The surface this nanobody covers on the regulatory protein ArsR from Fluviicola is built mostly from strands and loops, with a little helix. It offers a hydrophobic patch of isoleucine, methionine, leucine and phenylalanine, along with polar groups that include a lysine and a glutamate.

The target sequence, which may be one domain of the protein, is: MGAKKKHIFKHETNRNAELGLIVSASARIEILEYLDNHQIMNIPMLEQFIPLHKKTLNHHVSLIERCGLIKGYYLGNTYFWSKNEDMLEEWDKIRWSFTT

The starting nanobody is: QVQLQESGGGLVQAGGSLRLSCTTSGFDPNKYLASWFRQAPGEEREFVGAIIWSIGVTDYADSVKGRFTISRDNAKNTFYLQMNSLKTEDTAVYYCAAVRLSRLTRPTPGDMDYWGQGTQVTVSS

The two are predicted to dock like this:
Amino acid sequence: MGAKKKHIFKHETNRNAELGLIVSASARIEILEYLDNHQIMNIPMLEQFIPLHKKTLNHHVSLIERCGLIKGYYLGNTYFWSKNEDMLEEWDKIRWSFTT
Amino acid sequence: QVQLQESGGGLVQAGGSLRLSCTTSGFDPNKYLASWFRQAPGEEREFVGAIIWSIGVTDYADSVKGRFTISRDNAKNTFYLQMNSLKTEDTAVYYCAAVRLSRLTRPTPGDMDYWGQGTQVTVSS
């Protein structure tokens, strides 16, 4: 019933529900807080800070990227993520979950 | 009021070296990609290289790779373009520029938030 019921509710309510799912995992909260503090990330940087395997980190980052909170780009041959500036209001909505 | 100011341009013989500086103020450089561009007469402004200020990661256009090096000095809010083995084809006005990482897609002229005024580099044969 997910996609077909989405238009029954206000867009803001659906957006808040999506954000709630993102911050429903400790790993994703730690990733988001890392990026908020450091402005940029890639998988090697996260591996040195969060005790999870690269495959698990990639999965969580992909979920965060899909919801639009982060965007990625290449510099040279290396792929990086930063906060998506279009989503700063959404970042404010989830900041309550951070320890810092 | 954001400011970017280039310095260090001038005349140099082919095969020589030159170091450009870009002094920044009015923004937190750790949130930015710092870039160098250049424009020869009658040409479009082209990417030379960039540095992600916070982590020191760099990238370069193929035409300058191995000859040019970008670095930064946090204490001076300044980043540099070290140009070695200069060729007459490197003659151009060099611009520093910056874009916030949260807005970056690719380091093209159209994506930059701020620009310096430019400094002339002339490489004579």

Residues are numbered sequentially along each chain, not by an antibody scheme. Every structure and binding outcome here is computed rather than measured. Each mutant is made from, and compared with, the best design so far, which we call the reference.

## L101Q

Would you expect L101Q to improve, impair or maintain binding? It is predicted to impair it severely.

In the binder's CDR3, Leu101 rests against target Ile40, while its backbone hydrogen-bonds to target Lys71 and Ser82. Glutamine keeps only the Ile40 contact. The backbone bonds from binder Ser102 to target Glu85 and from binder Leu104 to Lys71 also disappear, suggesting that a hydrophobic side chain here seats the whole loop.

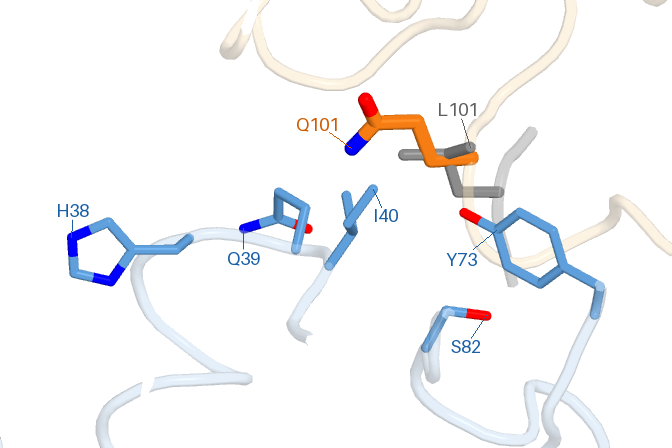
L101Q is shown with the old side chain gray, the new one orange and target residues, including Ile40 and Ser82, blue. The close-ups each come from a single predicted structure, whose polar contacts are dashed; the text counts only contacts that most of the models share.

## A34D/D111N

How does the A34D/D111N mutant bind compared with the reference? It is predicted to bind far more weakly.

Neither position touches the target steadily, before or after. Yet binder Lys31 loses target Gln39, binder Ile55 loses target Ile40, and binder Leu101 loses its bond to target Lys71. One or both edits may disturb how the loops are supported.

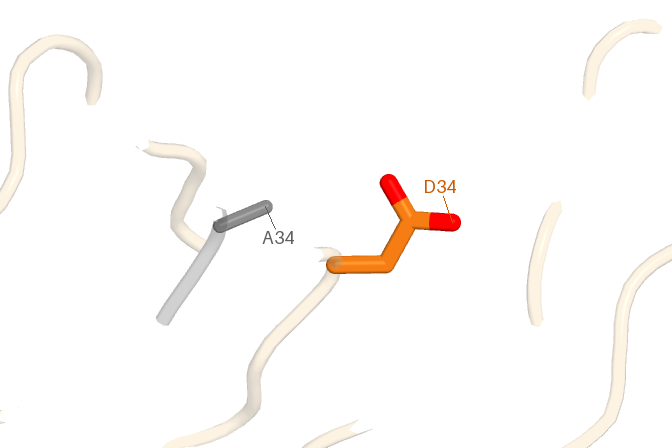
A34D is shown with no target residue near enough to draw.

## K31N

Does K31N make the association less stable? No, predicted stability is about the same.

Lys31 in CDR1 lies against target Gln39, which the shorter asparagine only grazes. Neither that contact nor the positive charge seems to contribute much, and the reference is unchanged.

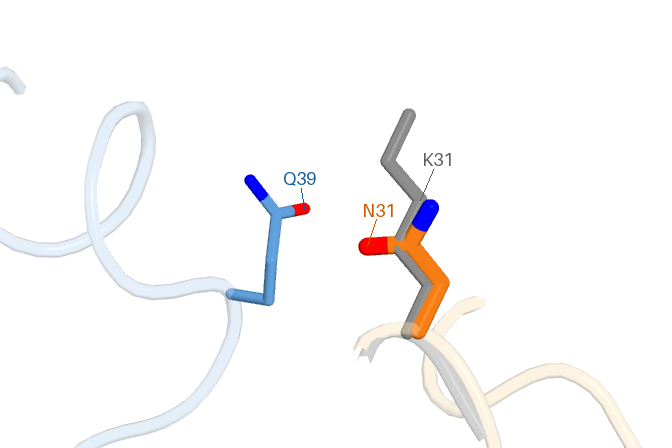
K31N is shown beside target Gln39.

## V57Y/D59I

If we swap in V57Y/D59I, does the binder hold on any differently? Not really; the modelled hold is much as before.

In CDR2, Tyr57 keeps valine's contact with target Phe80 and reaches target Leu75 and Thr78, hydrogen-bonding to Thr78 and the Leu75 backbone. Ile59 still touches Leu75 but gives up aspartate's contact and hydrogen bond with target Gly76. Elsewhere, binder Leu104 gains Leu75 and binder Ile55 loses target Met45. Gains and losses may cancel, and the pair is not kept.

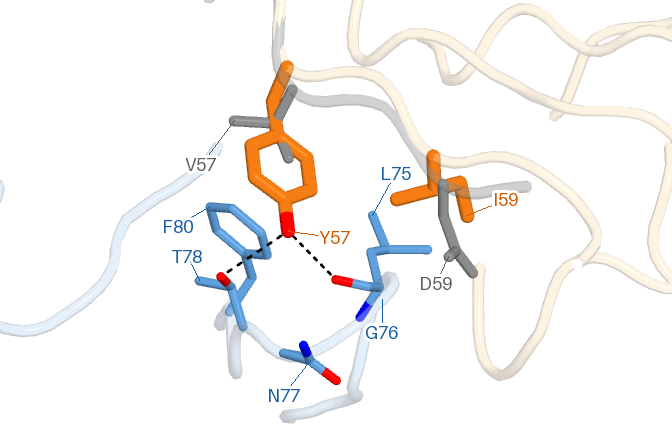
V57Y/D59I is shown with target Leu75, Gly76, Thr78 and Phe80.

## A50S

Does A50S disrupt association with the target? Yes, the predicted association is weaker.

Neither alanine nor serine at this CDR2 position makes a steady target contact, and binder Leu104 even gains one with target Leu75. The contacts do not explain the loss.

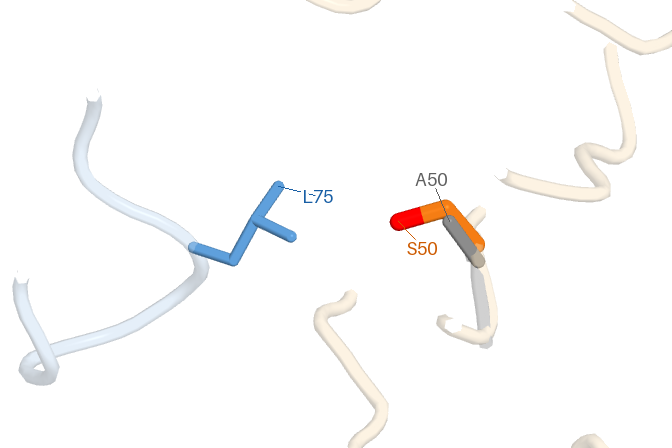
A50S is shown with target Leu75.

## K31N/L33V

If K31N/L33V were the only difference from the reference, would binding remain the same? No, it is predicted to fall sharply.

These CDR1 positions originally touch target Gln39 and Leu75, respectively, but the mutant cannot be placed reliably on the target. Since K31N alone is neutral, suspicion falls on L33V, whose shorter side chain may not reach Leu75.

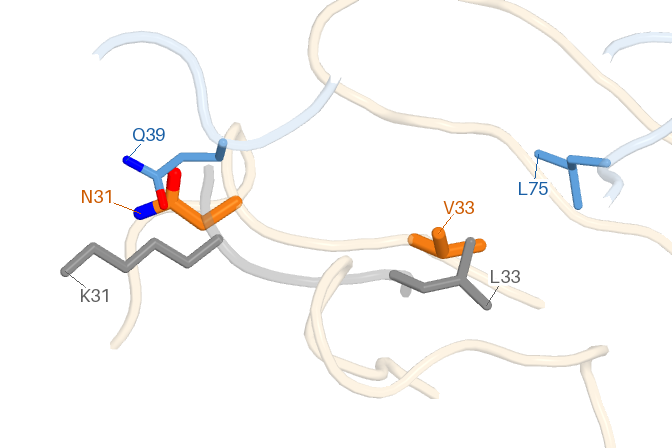
K31N/L33V is shown with target Gln39 and Leu75.

## R100K

Is R100K likely to improve, impair or maintain binding? The prediction is that it improves binding.

Arginine and lysine at this CDR3 position both merely brush target Glu85. The difference appears at binder Arg103, which gains a salt bridge to that glutamate, perhaps because lysine leaves it freer to pair. R100K is carried forward in the new reference.

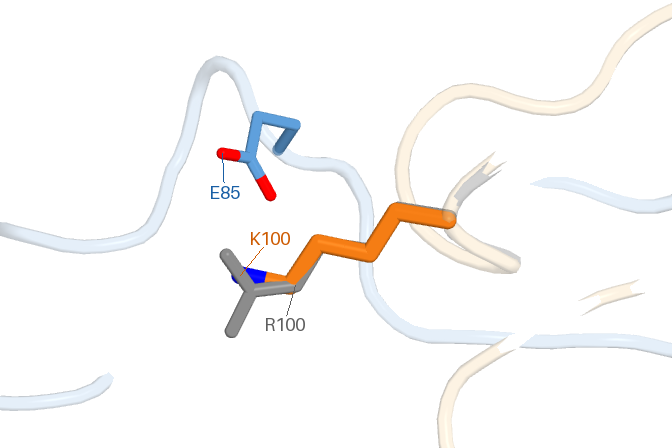
R100K is shown near target Glu85.

## S102P

How well does the S102P mutant bind next to the reference? Its computed binding is far weaker.

Binder Ser102 sits against target Glu85 and hydrogen-bonds to it, including backbone to backbone. The mutant has no dependable modelled position. Proline lacks both serine's hydroxyl and a backbone NH, and it constrains the loop, so it probably cannot reproduce that fit.

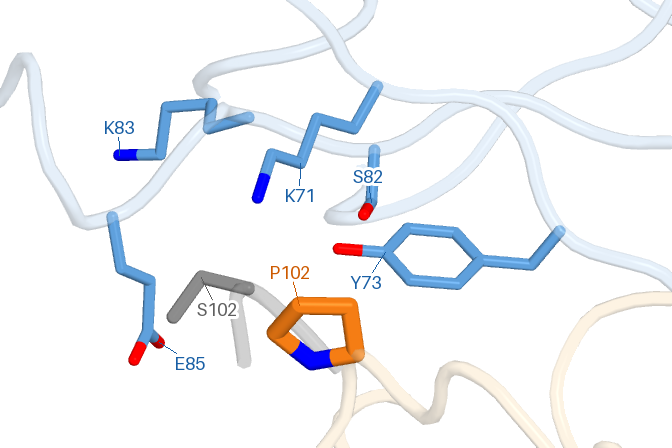
S102P is shown with target Lys71, Ser82, Lys83 and Glu85.

## D59L/S102G

Does D59L/S102G make the complex less stable? Yes, it is predicted to be much less stable.

No trustworthy arrangement emerges, so we reason from what is removed. Leucine cannot make Asp59's side-chain bond to the backbone of target Gly76, and glycine has no side chain to offer target Glu85. Either loss could matter.

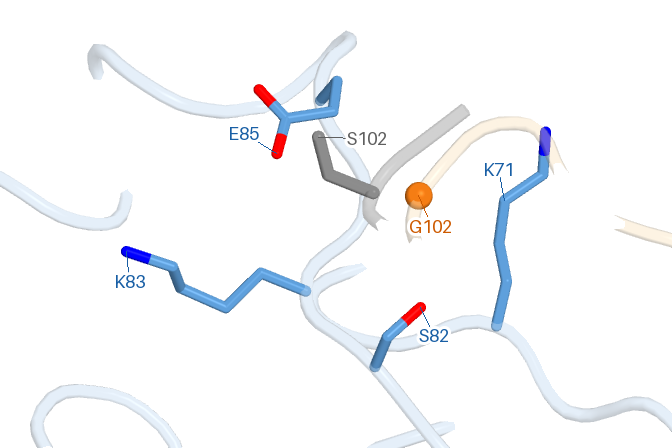
The S102G edit is shown with target Lys71, Ser82, Lys83 and Glu85.

## S102N

With S102N swapped in, does the binder's hold change? Yes, it loses much of its predicted hold.

Asparagine still touches target Glu85, but the hydrogen bonds are gone. Binder Leu104 also loses its bond to target Lys71, and binder Ile55 leaves target Ile40. Polarity alone seems insufficient: the site appears to need serine's size and geometry.

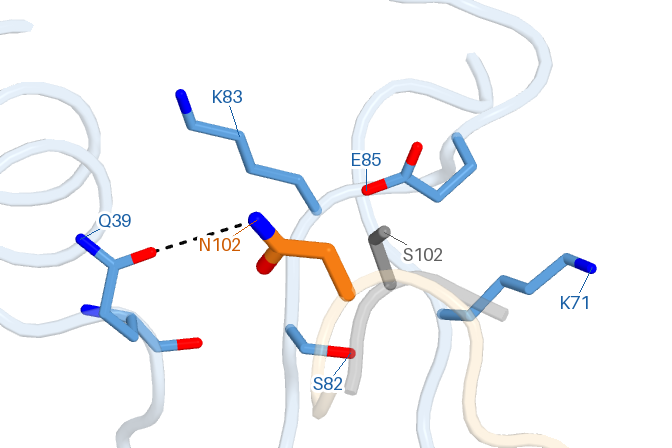
S102N is shown among target Gln39, Lys71, Ser82 and Glu85.

## S102Y/L104W

Is the association disrupted by S102Y/L104W? Yes, the model has it badly disrupted.

Tyr102 touches target Glu85 without serine's hydrogen bonds. Trp104 keeps leucine's contact with target Tyr73 and adds target Leu75, but loses the backbone bond to target Lys71. Binder Val57 gains Leu75 too, while binder Ile55 loses target Ile40 and binder Leu101 its bond to target Ser82. Extra packing apparently cannot repay these losses.

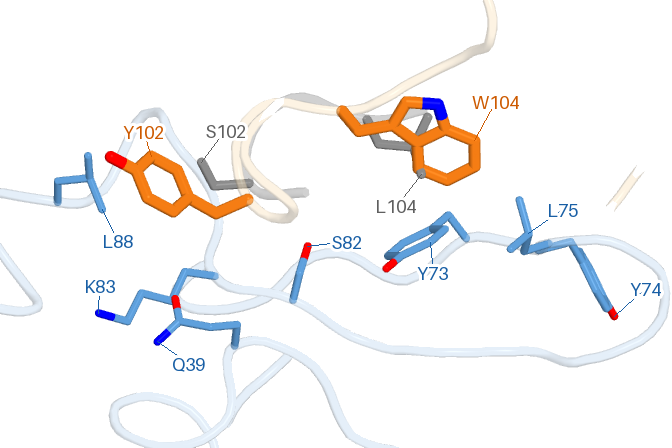
S102Y/L104W is shown with target Tyr73, Leu75, Ser82 and Lys83.

## D59Q/L104W

Would binding stay the same with only D59Q/L104W changed? No, it is expected to decrease greatly.

In the reference, Asp59 bonds to target Gly76 and Leu104 lies against target Tyr73. The mutant's placement is too uncertain to read contacts from. Both new side chains are larger and may fit poorly, but we cannot separate their effects.

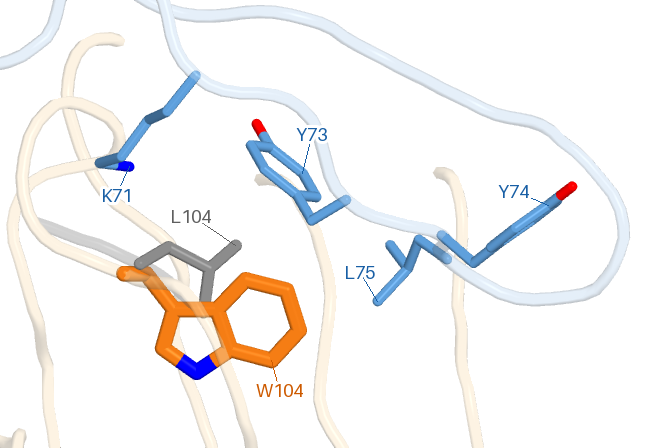
The L104W edit is shown with target Lys71, Tyr73, Tyr74 and Leu75.

## L33R/S102I

Should L33R/S102I improve, impair or maintain binding? It heavily impairs predicted binding.

The model settles on no reliable complex. Arginine brings a charge to where binder Leu33 met hydrophobic target Leu75, and isoleucine replaces the serine at target Glu85 with a branched hydrocarbon. Both are plausible mismatches.

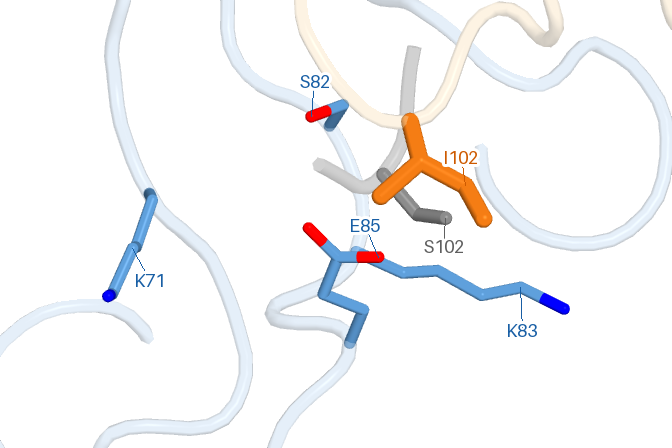
The S102I edit is shown near target Lys71, Ser82, Lys83 and Glu85.

## D59N/S102R

How does the D59N/S102R mutant compare with the reference? It is expected to bind much more weakly.

Arginine might look like a good partner for target Glu85, yet no convincing bound arrangement appears. It may be too large for serine's place, although asparagine could also alter the bond from binder position 59 to target Gly76.

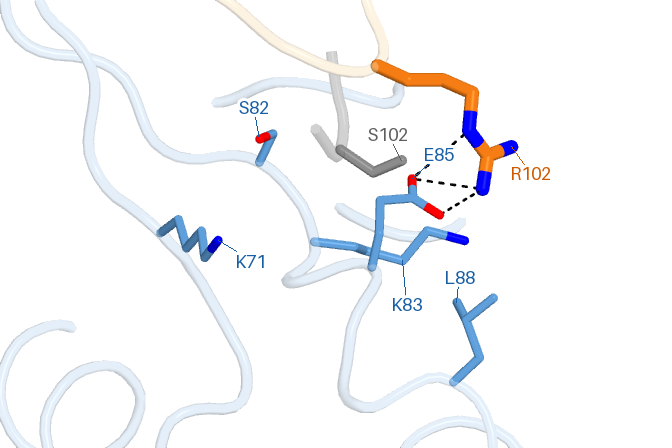
The S102R edit is shown with target Lys71, Lys83, Glu85 and Leu88.

## L104I

Does L104I destabilize the association? Yes, computed stability goes down.

Isoleucine retains both the contact with target Tyr73 and the backbone bond to target Lys71, so the contacts offer no explanation. Branching closer to the backbone may suit this loop less well.

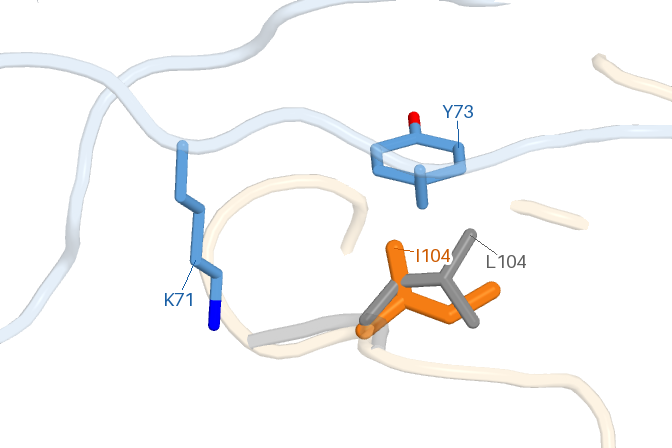
L104I is shown beside target Lys71 and Tyr73.

## I55W/V57I

If we introduce I55W/V57I, does the binder grip differently? Yes, its predicted grip is far looser.

Binder Ile55 nestles among target Ile40, Met45 and Phe80. Tryptophan loses Phe80, while Ile57 touches it as valine did. In CDR3, Ser102 and Leu104 lose their backbone bonds to target Glu85 and Lys71, respectively. Added bulk in CDR2 may shift the binder enough to unseat another loop.

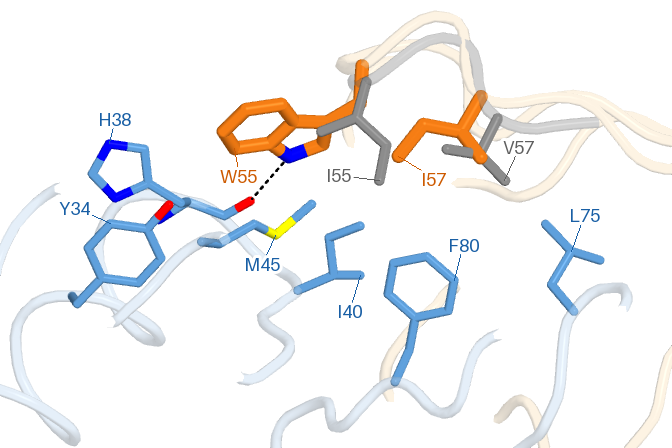
I55W/V57I is shown with target Ile40, Met45, Leu75 and Phe80.

## K31Q/V57Y

Does K31Q/V57Y disrupt the association? No, it is predicted to promote it.

Gln31 preserves lysine's contact with target Gln39. Tyr57 again spreads from target Phe80 onto Leu75 and Thr78, hydrogen-bonding to both, and binder Pro107 now meets Leu75. This time binder Asp59 retains its bond to target Gly76. Tyrosine's added contacts are a plausible explanation, though neither edit is tested alone. Both join R100K in the new reference.

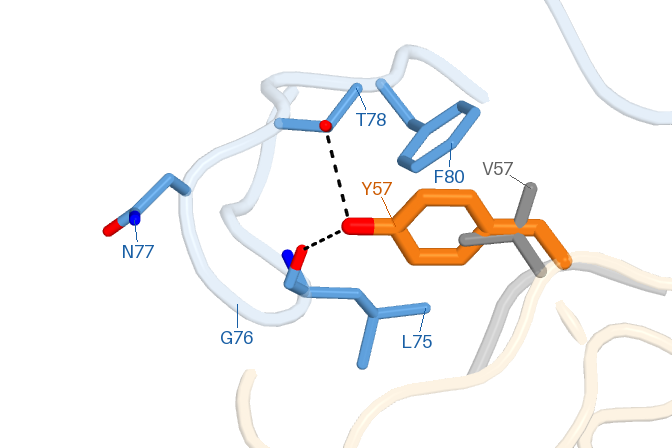
The V57Y edit is shown with target Leu75, Gly76, Thr78 and Phe80.

## K100R/T105S

If K100R/T105S were the only change, would binding be the same? No, predicted binding would decrease.

The restored Arg100 forms a salt bridge with target Glu85, which lysine scarcely reaches. Binder Thr105 skims target Tyr73, and serine skims both Tyr73 and Lys71. These contacts do not account for the decline. It agrees with the earlier preference for Lys100, but T105S may contribute.

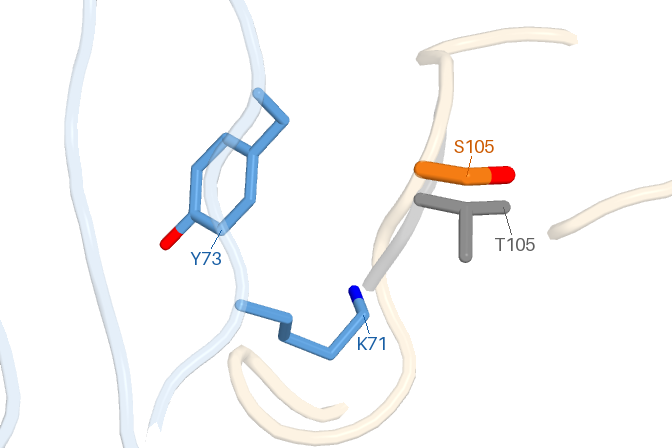
The T105S edit is shown near target Lys71 and Tyr73.

## What this surface asks of a binder

The best design carries K31Q/V57Y/R100K. Its interface is modelled with confidence, and it is predicted to bind far better than the starting nanobody.

Its sequence is: QVQLQESGGGLVQAGGSLRLSCTTSGFDPNQYLASWFRQAPGEEREFVGAIIWSIGYTDYADSVKGRFTISRDNAKNTFYLQMNSLKTEDTAVYYCAAVKLSRLTRPTPGDMDYWGQGTQVTVSS

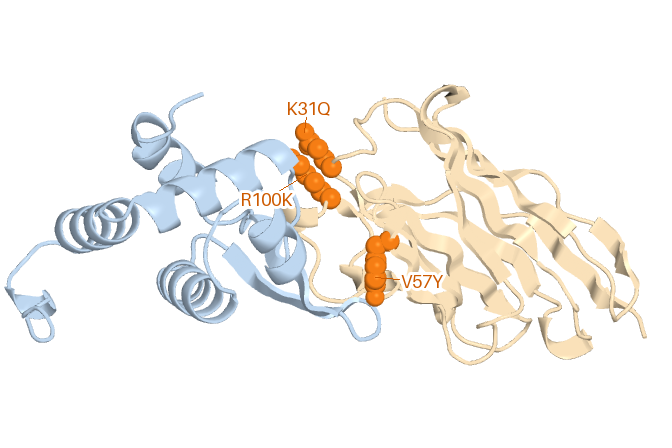
The whole final complex shows the target in pale blue, the binder in pale orange and the side chains that differ from the start as orange spheres.

The predictions favor medium-sized hydrophobic side chains, the binder's Leu33, Ile52, Ile55 and Leu101, over the target patch of Ile40, Met45, Leu75 and Phe80. They also favor binder Tyr57, which combines packing with hydrogen bonds, in the company of Gln31 and with Asp59 still bonded to target Gly76.

In CDR3, they favor a small, hydroxyl-bearing Ser102 against target Glu85, Lys100 with Arg103 supplying the salt bridge, and Leu104 against target Tyr73. The loop's backbone bonds to target Lys71 and Glu85 appear worth protecting.

They argue against replacing binder Ser102, putting polar side chains at binder positions 50 or 101, or swapping Leu104 for isoleucine. Less certainly, because the edits come in pairs, they disfavor tryptophan at binder positions 55 or 104, a shorter or charged residue at 33, and A34D/D111N away from the contact surface.